Design review of an antibody Fv against a Bacteroidales RelE/StbE toxin

Target, an addiction module toxin of the RelE/StbE family: MRIVWTEQAQEDMDKIYAFWHLQNAQYAVKLYNSFINEAERLLSFPQIGQLENLLQHRSENFRSLVINEHNKLIYTVEGEDIVIHMVWDCRQNPKKLIKKV

Starting Fv: VH: EVQLQESGPSLVKPSQTLSLTCSVTGDSITNNGWSWIRKFPGNKLEYMGYISNEDKTAYHPSLKSRISITRDTSKNQHYLQLSSVTTEDTATYYCANFLLNYWGEGTLVTVSA VL: DIVLTQSPATLSVTPGDSVSLSCRASQSVEVILHWYQQKSHESPRLLIKYRTILYSGIPSRFSGSGSGTDFTLSINSVETEDFGMYFCQQYNSLLPTFGGGTKLEIK

Backbone model:
């Protein structure tokens, strides 16, 4: 098993990191370590994230892993790959999630 | 595809102000923060500072008294000004996005009398 | 400032060799460590983000490892286009800093 971060997921992490770094660099670093460390747990527990209700109509079986009260990872298990498709801020309009995947 | 290109003089005299422009294509500069980096002879890289998508700036402490980074959203450009230059400011200057994923081609600026 | 010390300064190899480049930080940068390649007359090119994440379009012969203060960039079976400078960069602080670089050159 390996973790693959799509270009979209990497951009999402970058935007979140840049936003928080300007306000509180220490928090931005803590947040990024959380993203990486929690994603690495998927190597042992690939189905720990719940199926994403807003995307259940999709055949990919998208799952979400909550990182903190504001952020979650949207991922799929694709053979030996755990593909992280995006990092989502739970305070955003949920219809934007459907458009981004 | 986001592309960055630096422009400005290749030769600047000591005590003058170095002024460089970064032209951005493929995205609006309002969607990102923007950085300036320089590479000295001998391959040493120095991060100079950035401007955010909300016009907030942060600068390297050694440059803070001499540096200004600004932008013009109507031209989709951002700018570096470095005042009171010396020969120690001779370097290749790069612009990049905030997190340094995309870099311009770089422009060599020589400071000499 | 967080100082990044890269070693060796120069590494001479034959195409096909596998190599490892070291980056050591003066204090923990946790996972916020990135690797760049710069060939002659080109701008820096991002290779690896956050220690281990391969950037889009980068060949799989590149990989990264480490954490905290001690990081490694590995190139499995060096190709002729891989010769050039390699820099590590941290962003675990308000402003990022770069290592001094390792020159990968043909033997």

The site was a mostly helical surface running from Q10 to E40 of the target, with strand residue W5 alongside. At the start, the heavy chain met target D14, Y17, A18, H21 and L22. The light chain reached from W5 and Q10 across Y17 and H21 to V29, Y32, N33 and I36, with salt bridges from light-chain K49 to target D14 and light-chain R51 to target E40.

All structures and binding outcomes here were computed, and none was measured. Residues are numbered sequentially along each chain. Each variant was built on the template, the best design up to that point, and compared with it.

Against the target, the heavy-chain L99->M + light-chain I32->Y variant was predicted to perform worse than the template. Heavy-chain L99 had rested against target D14 and Y17, and light-chain I32 against target Y32. The variant gave no reliable pose, so its contacts could not be read. A tyrosine may have been too bulky beside the target's own ring, but neither change was tested alone.

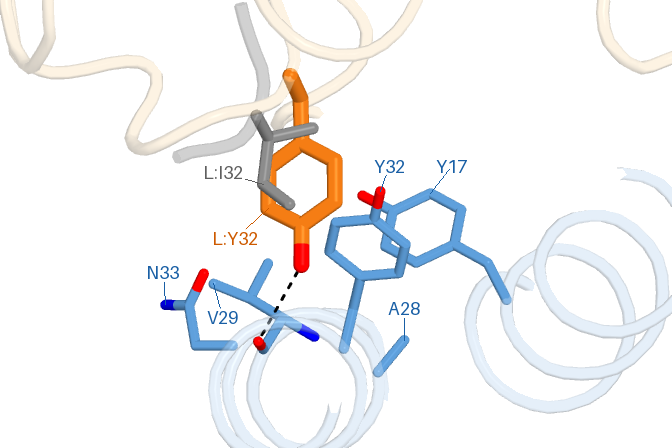
Light-chain I32->Y near target Y17, V29, Y32 and N33, with the old side chain gray, the new one orange and target residues blue. Throughout, dashed lines are the polar contacts of just the one model drawn; the text goes by what most predictions agree on, which may be fewer bonds.

The light-chain K49->R + N92->V changes seemed to do nothing for predicted binding. The arginine kept the salt bridge to target D14 and added a hydrogen bond to Q10. The valine touched target V29 as the asparagine had, and light-chain I32 also reached V29. Either basic residue could apparently serve the aspartate, but the added contacts brought no net gain and the template stood.

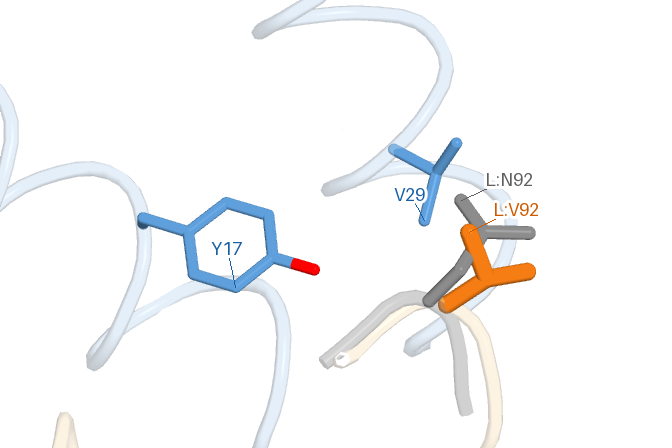
Light-chain N92->V beside target Y17 and V29.

For heavy-chain S52->G + light-chain I53->G + L95->I, the bottom line was no real difference in predicted binding. The glycines gave up most of the contact that heavy-chain S52 had made with target L22, and light-chain I53 with target W5 and Q10. Light-chain position 95 had no stable contact either way. The pose shifted, bringing hydrogen bonds from heavy-chain Y50 and Y102 to target H21 and E11, and setting light-chain Y50 against target W5. These may have offset the losses. The changes were not kept.

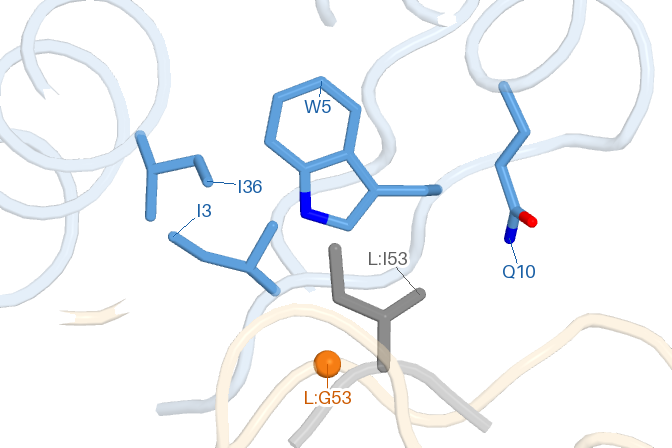
Light-chain I53->G with target I3, W5, Q10 and I36.

Heavy-chain F98->Y + L99->I was neutral for computed binding. The tyrosine retained the phenylalanine's contacts with target A18 and H21, reached L22 and hydrogen-bonded to H21. The isoleucine covered target D14 and Y17 as the leucine had. These conservative CDR-H3 changes were tolerated together but did not displace the template.

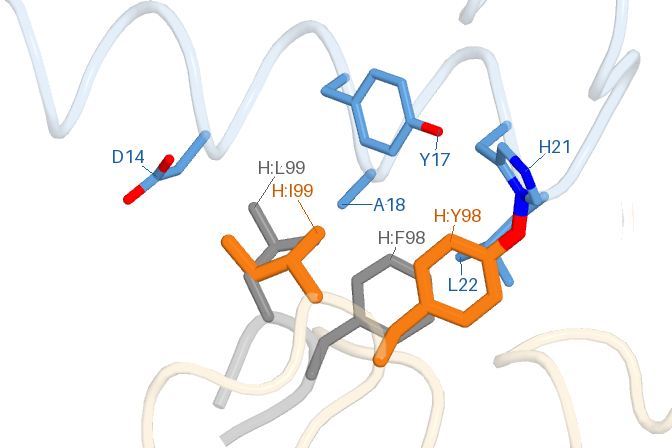
Heavy-chain F98->Y + L99->I against target D14, Y17, A18, H21 and L22.

The heavy-chain F98->L + light-chain Y50->F + Y55->W variant was predicted to bind more strongly than the template. Heavy-chain L98 still met target A18 and H21. Light-chain position 50 lost its hydrogen bond to target Y32, but the phenylalanine sat among M13, Y32 and I36, a largely nonpolar patch that plausibly suited a ring without a hydroxyl. Light-chain W55 lay against target Q10, which the smaller tyrosine had only grazed. Light-chain I32 also gained target V29, while light-chain L94 gained A25 and a backbone hydrogen bond to H21. No single change could be credited, and all three entered the template.

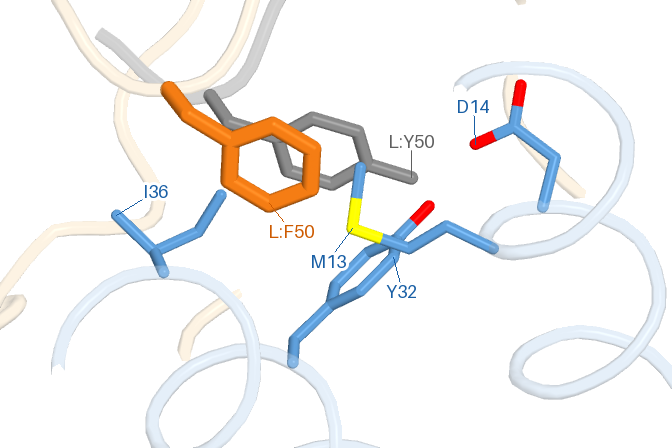
Light-chain Y50->F among target M13, D14, Y32 and I36.

The light-chain I53->A variant performed worse than the template in the predictions and was dropped. The isoleucine had leaned on target W5, whereas the alanine made no lasting contact. This lone change suggested that nonpolar contact with the tryptophan mattered in this pose. Glycine had been tolerated here earlier, but with other changes and a shifted pose.

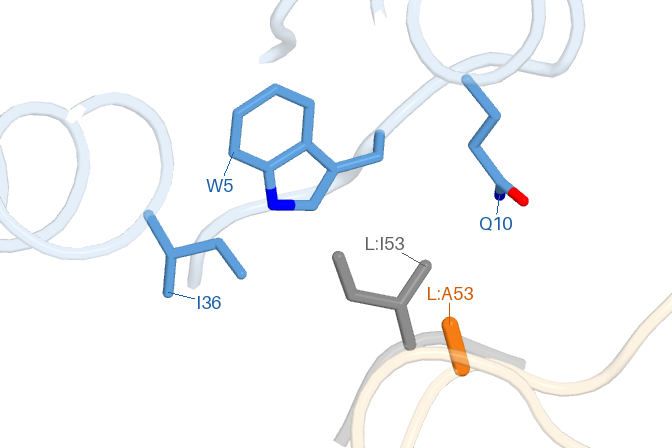
Light-chain I53->A near target W5, Q10 and I36.

The light-chain F50->Y + W55->Y + Y91->D changes seemed to hurt predicted binding and were discarded. The restored tyrosines kept the same partners, target M13, Y32 and I36 for position 50 and Q10 for position 55. Position 91 made only glancing contact before and after, though the aspartate no longer reached target H21. Heavy-chain L98 also lost H21, and light-chain L94 lost both H21 and A25. A charge near target Y17 and V29 may have been costly, but its effect could not be separated from the reversions.

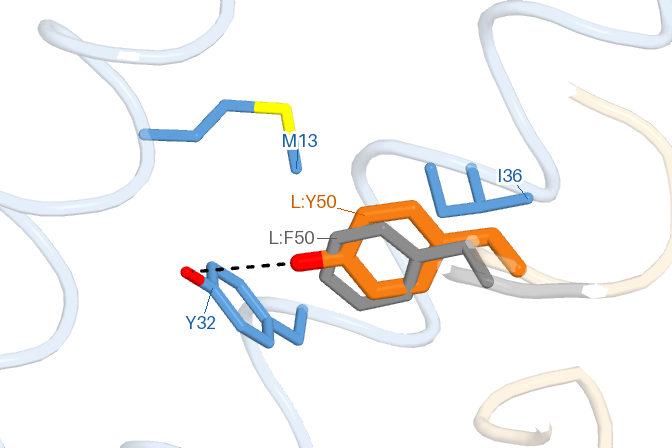
Light-chain F50->Y with target M13, Y32 and I36.

With light-chain Y91->W, the upshot was that computed binding was unaffected. Where the tyrosine had only brushed the target, the tryptophan hydrogen-bonded to Y17, and heavy-chain Y50 gained a hydrogen bond to target H21. However, heavy-chain L98 came away from target H21 and light-chain L94 from A25. The larger ring appeared to trade contacts without a net benefit, so the tyrosine stayed.

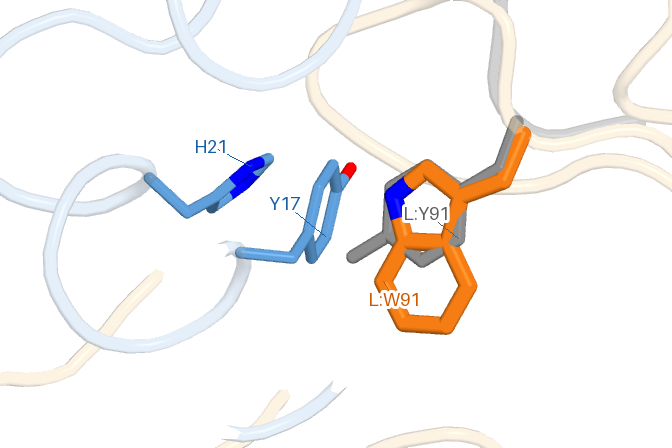
Light-chain Y91->W beside target Y17 and H21.

Light-chain S93->D was neutral for predicted binding and was not adopted. Serine and aspartate both only skimmed target V29, although light-chain L94 lost its contact with target A25. The side chain probably lay far enough toward the edge for a charge to matter little.

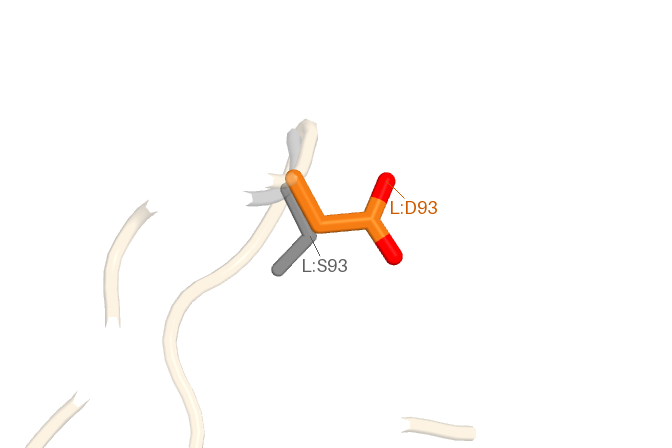
Light-chain S93->D, with no target residue near enough to be drawn.

The heavy-chain L99->F + light-chain Y91->I + N92->R variant was expected to bind less strongly than the template. Heavy-chain F99 added target A18 to D14 and Y17, and light-chain I91 made firmer contact than the tyrosine, with target Y17 and Y32. Light-chain R92 kept target V29 but lost the asparagine's hydrogen bond to N33, which light-chain E30 now bonded instead. Heavy-chain L98 lost target H21. The contacts did not clearly explain the decline, and the template was retained.

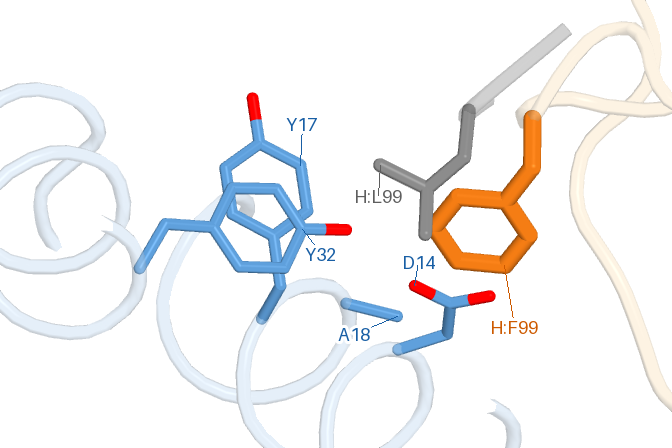
Heavy-chain L99->F with target D14, Y17, A18 and Y32.

Against the target, the light-chain E30->G + N92->A variant was modelled as performing better than the template. The glutamate had lain against target N33, and the asparagine had touched V29 and hydrogen-bonded to N33. Their small replacements made only faint contacts, but other residues engaged: light-chain V31 with target Y32, light-chain I32 with Y17, and heavy-chain L99 with A18. Meanwhile heavy-chain Y50, S52 and L98 lost target H21, L22 and A18, respectively. Trimming the polar side chains may have let the nonpolar CDR-L1 residues settle against the target's aromatic rings. Both changes were carried forward.

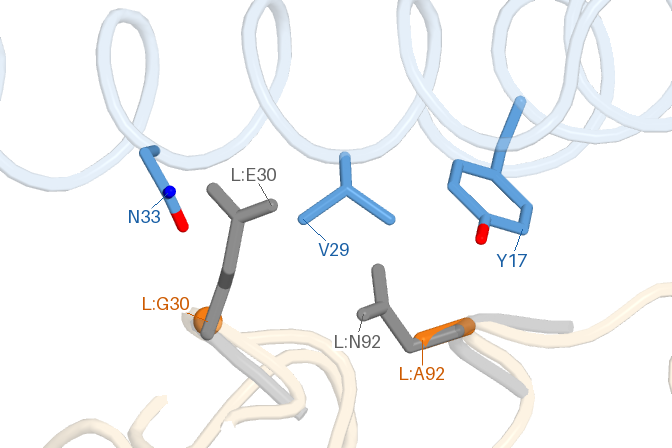
Light-chain E30->G + N92->A near target Y17, V29 and N33, with the old binder laid onto the new pose.

The light-chain G30->H + S56->R changes seemed to hurt predicted binding badly and were rejected. The histidine pressed against target V29 and N33, which the glycine had hardly reached. The arginine met target E7 and formed a salt bridge with E11, but the backbone hydrogen bond from position 56 to Q10 disappeared. So did the backbone bond from light-chain V31 to target N33, and the contacts of light-chain F50 with M13 and W55 with D14. Added bulk at the edges may have unseated the center of the interface.

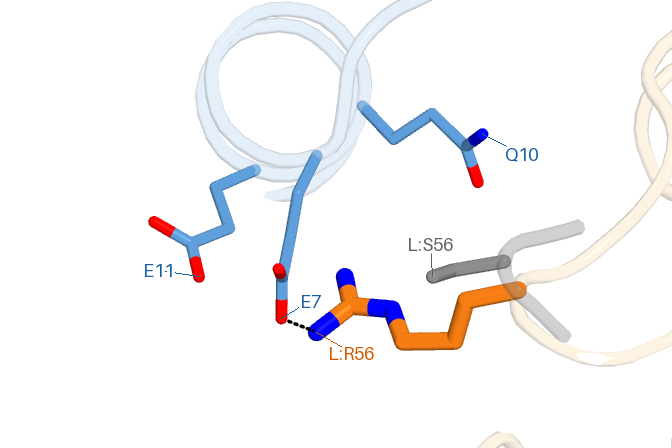
Light-chain S56->R with target E7, Q10 and E11.

For light-chain F50->Y + W55->Y + A92->N, the result was much poorer predicted binding, and the template stood. All three restored starting residues. Position 50 exchanged target Y17 for I36 while keeping M13 and Y32. Position 55 went from covering target Q10 and D14 to grazing Q10, and the asparagine rested on V29. Heavy-chain N101 lost its hydrogen bond to target D14, light-chain V31 lost Y32, and heavy-chain Y50 moved from L22 to H21. Both variants that restored the two tyrosines had declined, supporting the F50 and W55 pair, though each carried a third change.

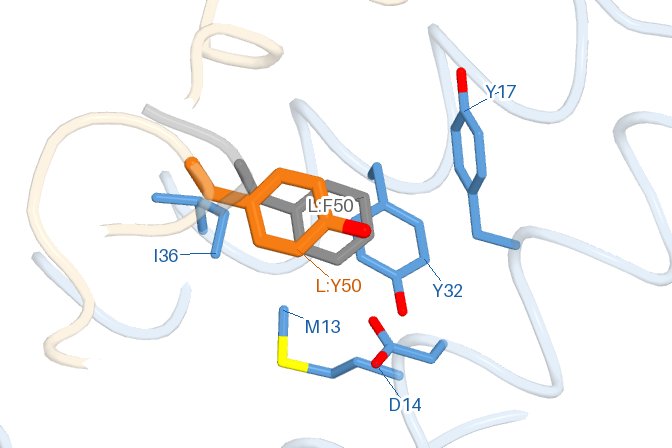
Light-chain F50->Y among target M13, D14, Y17, Y32 and I36.

Light-chain T52->S was favorable for computed binding and joined the template. The threonine had scarcely reached target E40, whereas the serine hydrogen-bonded to it. Neighboring light-chain R51 gained a hydrogen bond to target N37. Removing the methyl group probably freed the hydroxyl to face the carboxylate. As the only change, it could take the credit.

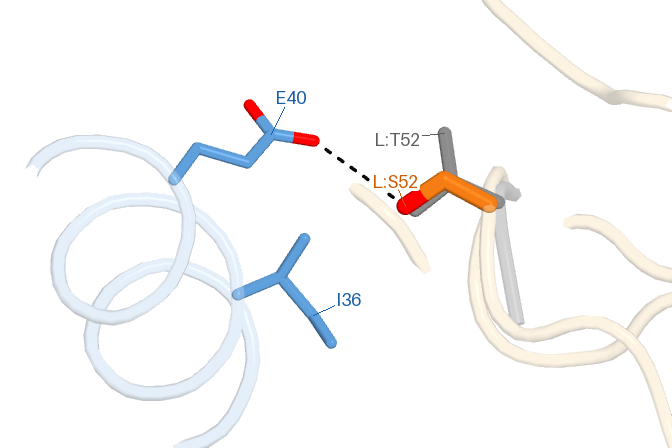
Light-chain T52->S beside target I36 and E40.

The light-chain F50->Q + I53->F variant was predicted to bind far less strongly than the template and was set aside. Light-chain F50 had contacted target M13, Y17, Y32 and I36, and the glutamine kept only Y32. Light-chain F53 added target M13 to the isoleucine's W5 and I36. Light-chain V31 lost side-chain contact with target N33, and the hydrogen bonds from light-chain R51 to N37 and the L54 backbone to Q10 were lost too. A polar side chain probably filled the hydrophobic patch poorly, although the larger ring at 53 may also have displaced the loop.

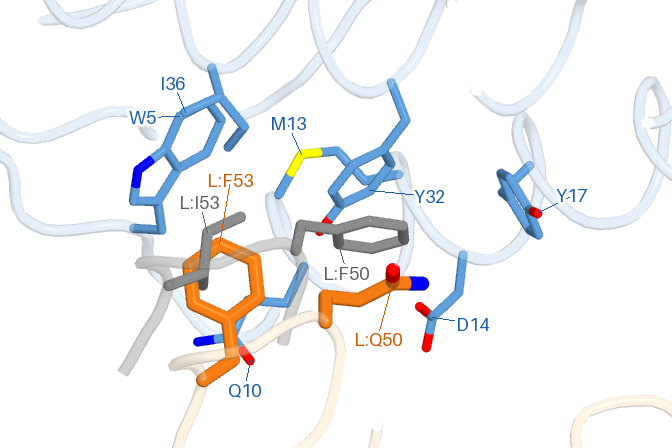
Light-chain F50->Q + I53->F with target W5, Q10, M13, D14, Y17, Y32 and I36.

The best design carried heavy-chain F98->L and light-chain E30->G + Y50->F + T52->S + Y55->W + N92->A. It had a confidently modelled interface and was predicted to bind far better than the starting Fv.

Final Fv: VH: EVQLQESGPSLVKPSQTLSLTCSVTGDSITNNGWSWIRKFPGNKLEYMGYISNEDKTAYHPSLKSRISITRDTSKNQHYLQLSSVTTEDTATYYCANLLLNYWGEGTLVTVSA VL: DIVLTQSPATLSVTPGDSVSLSCRASQSVGVILHWYQQKSHESPRLLIKFRSILWSGIPSRFSGSGSGTDFTLSINSVETEDFGMYFCQQYASLLPTFGGGTKLEIK

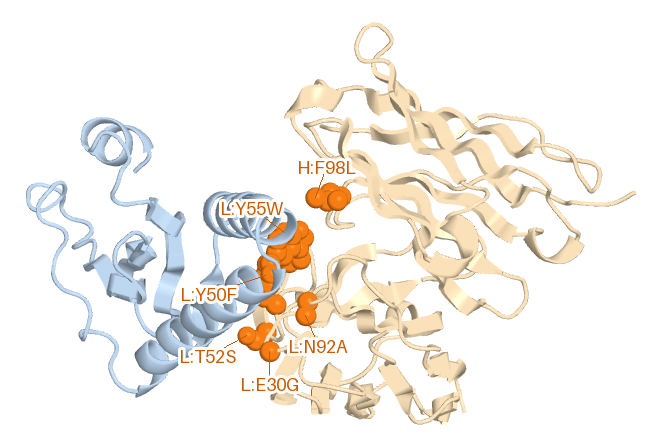
The final complex, with the target pale blue, the binder pale orange and side chains that differ from the start shown as orange spheres.

Overall, the predictions favored an interface led by the light chain, especially CDR-L2. The target patch of M13, Y17, Y32 and I36 suited a nonpolar ring at light-chain 50, supported by aliphatic light-chain V31 and I32. Target W5 suited isoleucine at light-chain 53, and target Q10 and D14 a broad ring at light-chain 55. Heavy-chain L98 and L99 covered target L22 and the D14, Y17 and A18 surface.

Around this core, the favored design met target D14 with light-chain K49 and heavy-chain N101, and target E40 with light-chain R51 and a small hydroxyl at 52. Light-chain backbone hydrogen bonds held target Q10, Y17, H21 and N33, and small residues at light-chain 30 and 92 were favored as a pair.

The predictions argued against alanine at light-chain 53 and, less certainly because they came in combinations, against glutamine at light-chain 50, tyrosines at both 50 and 55, and bulky replacements at light-chain 30, 32, 56 and 92. An added hydrogen bond or salt bridge was no guarantee of a predicted gain, particularly when the central contacts loosened.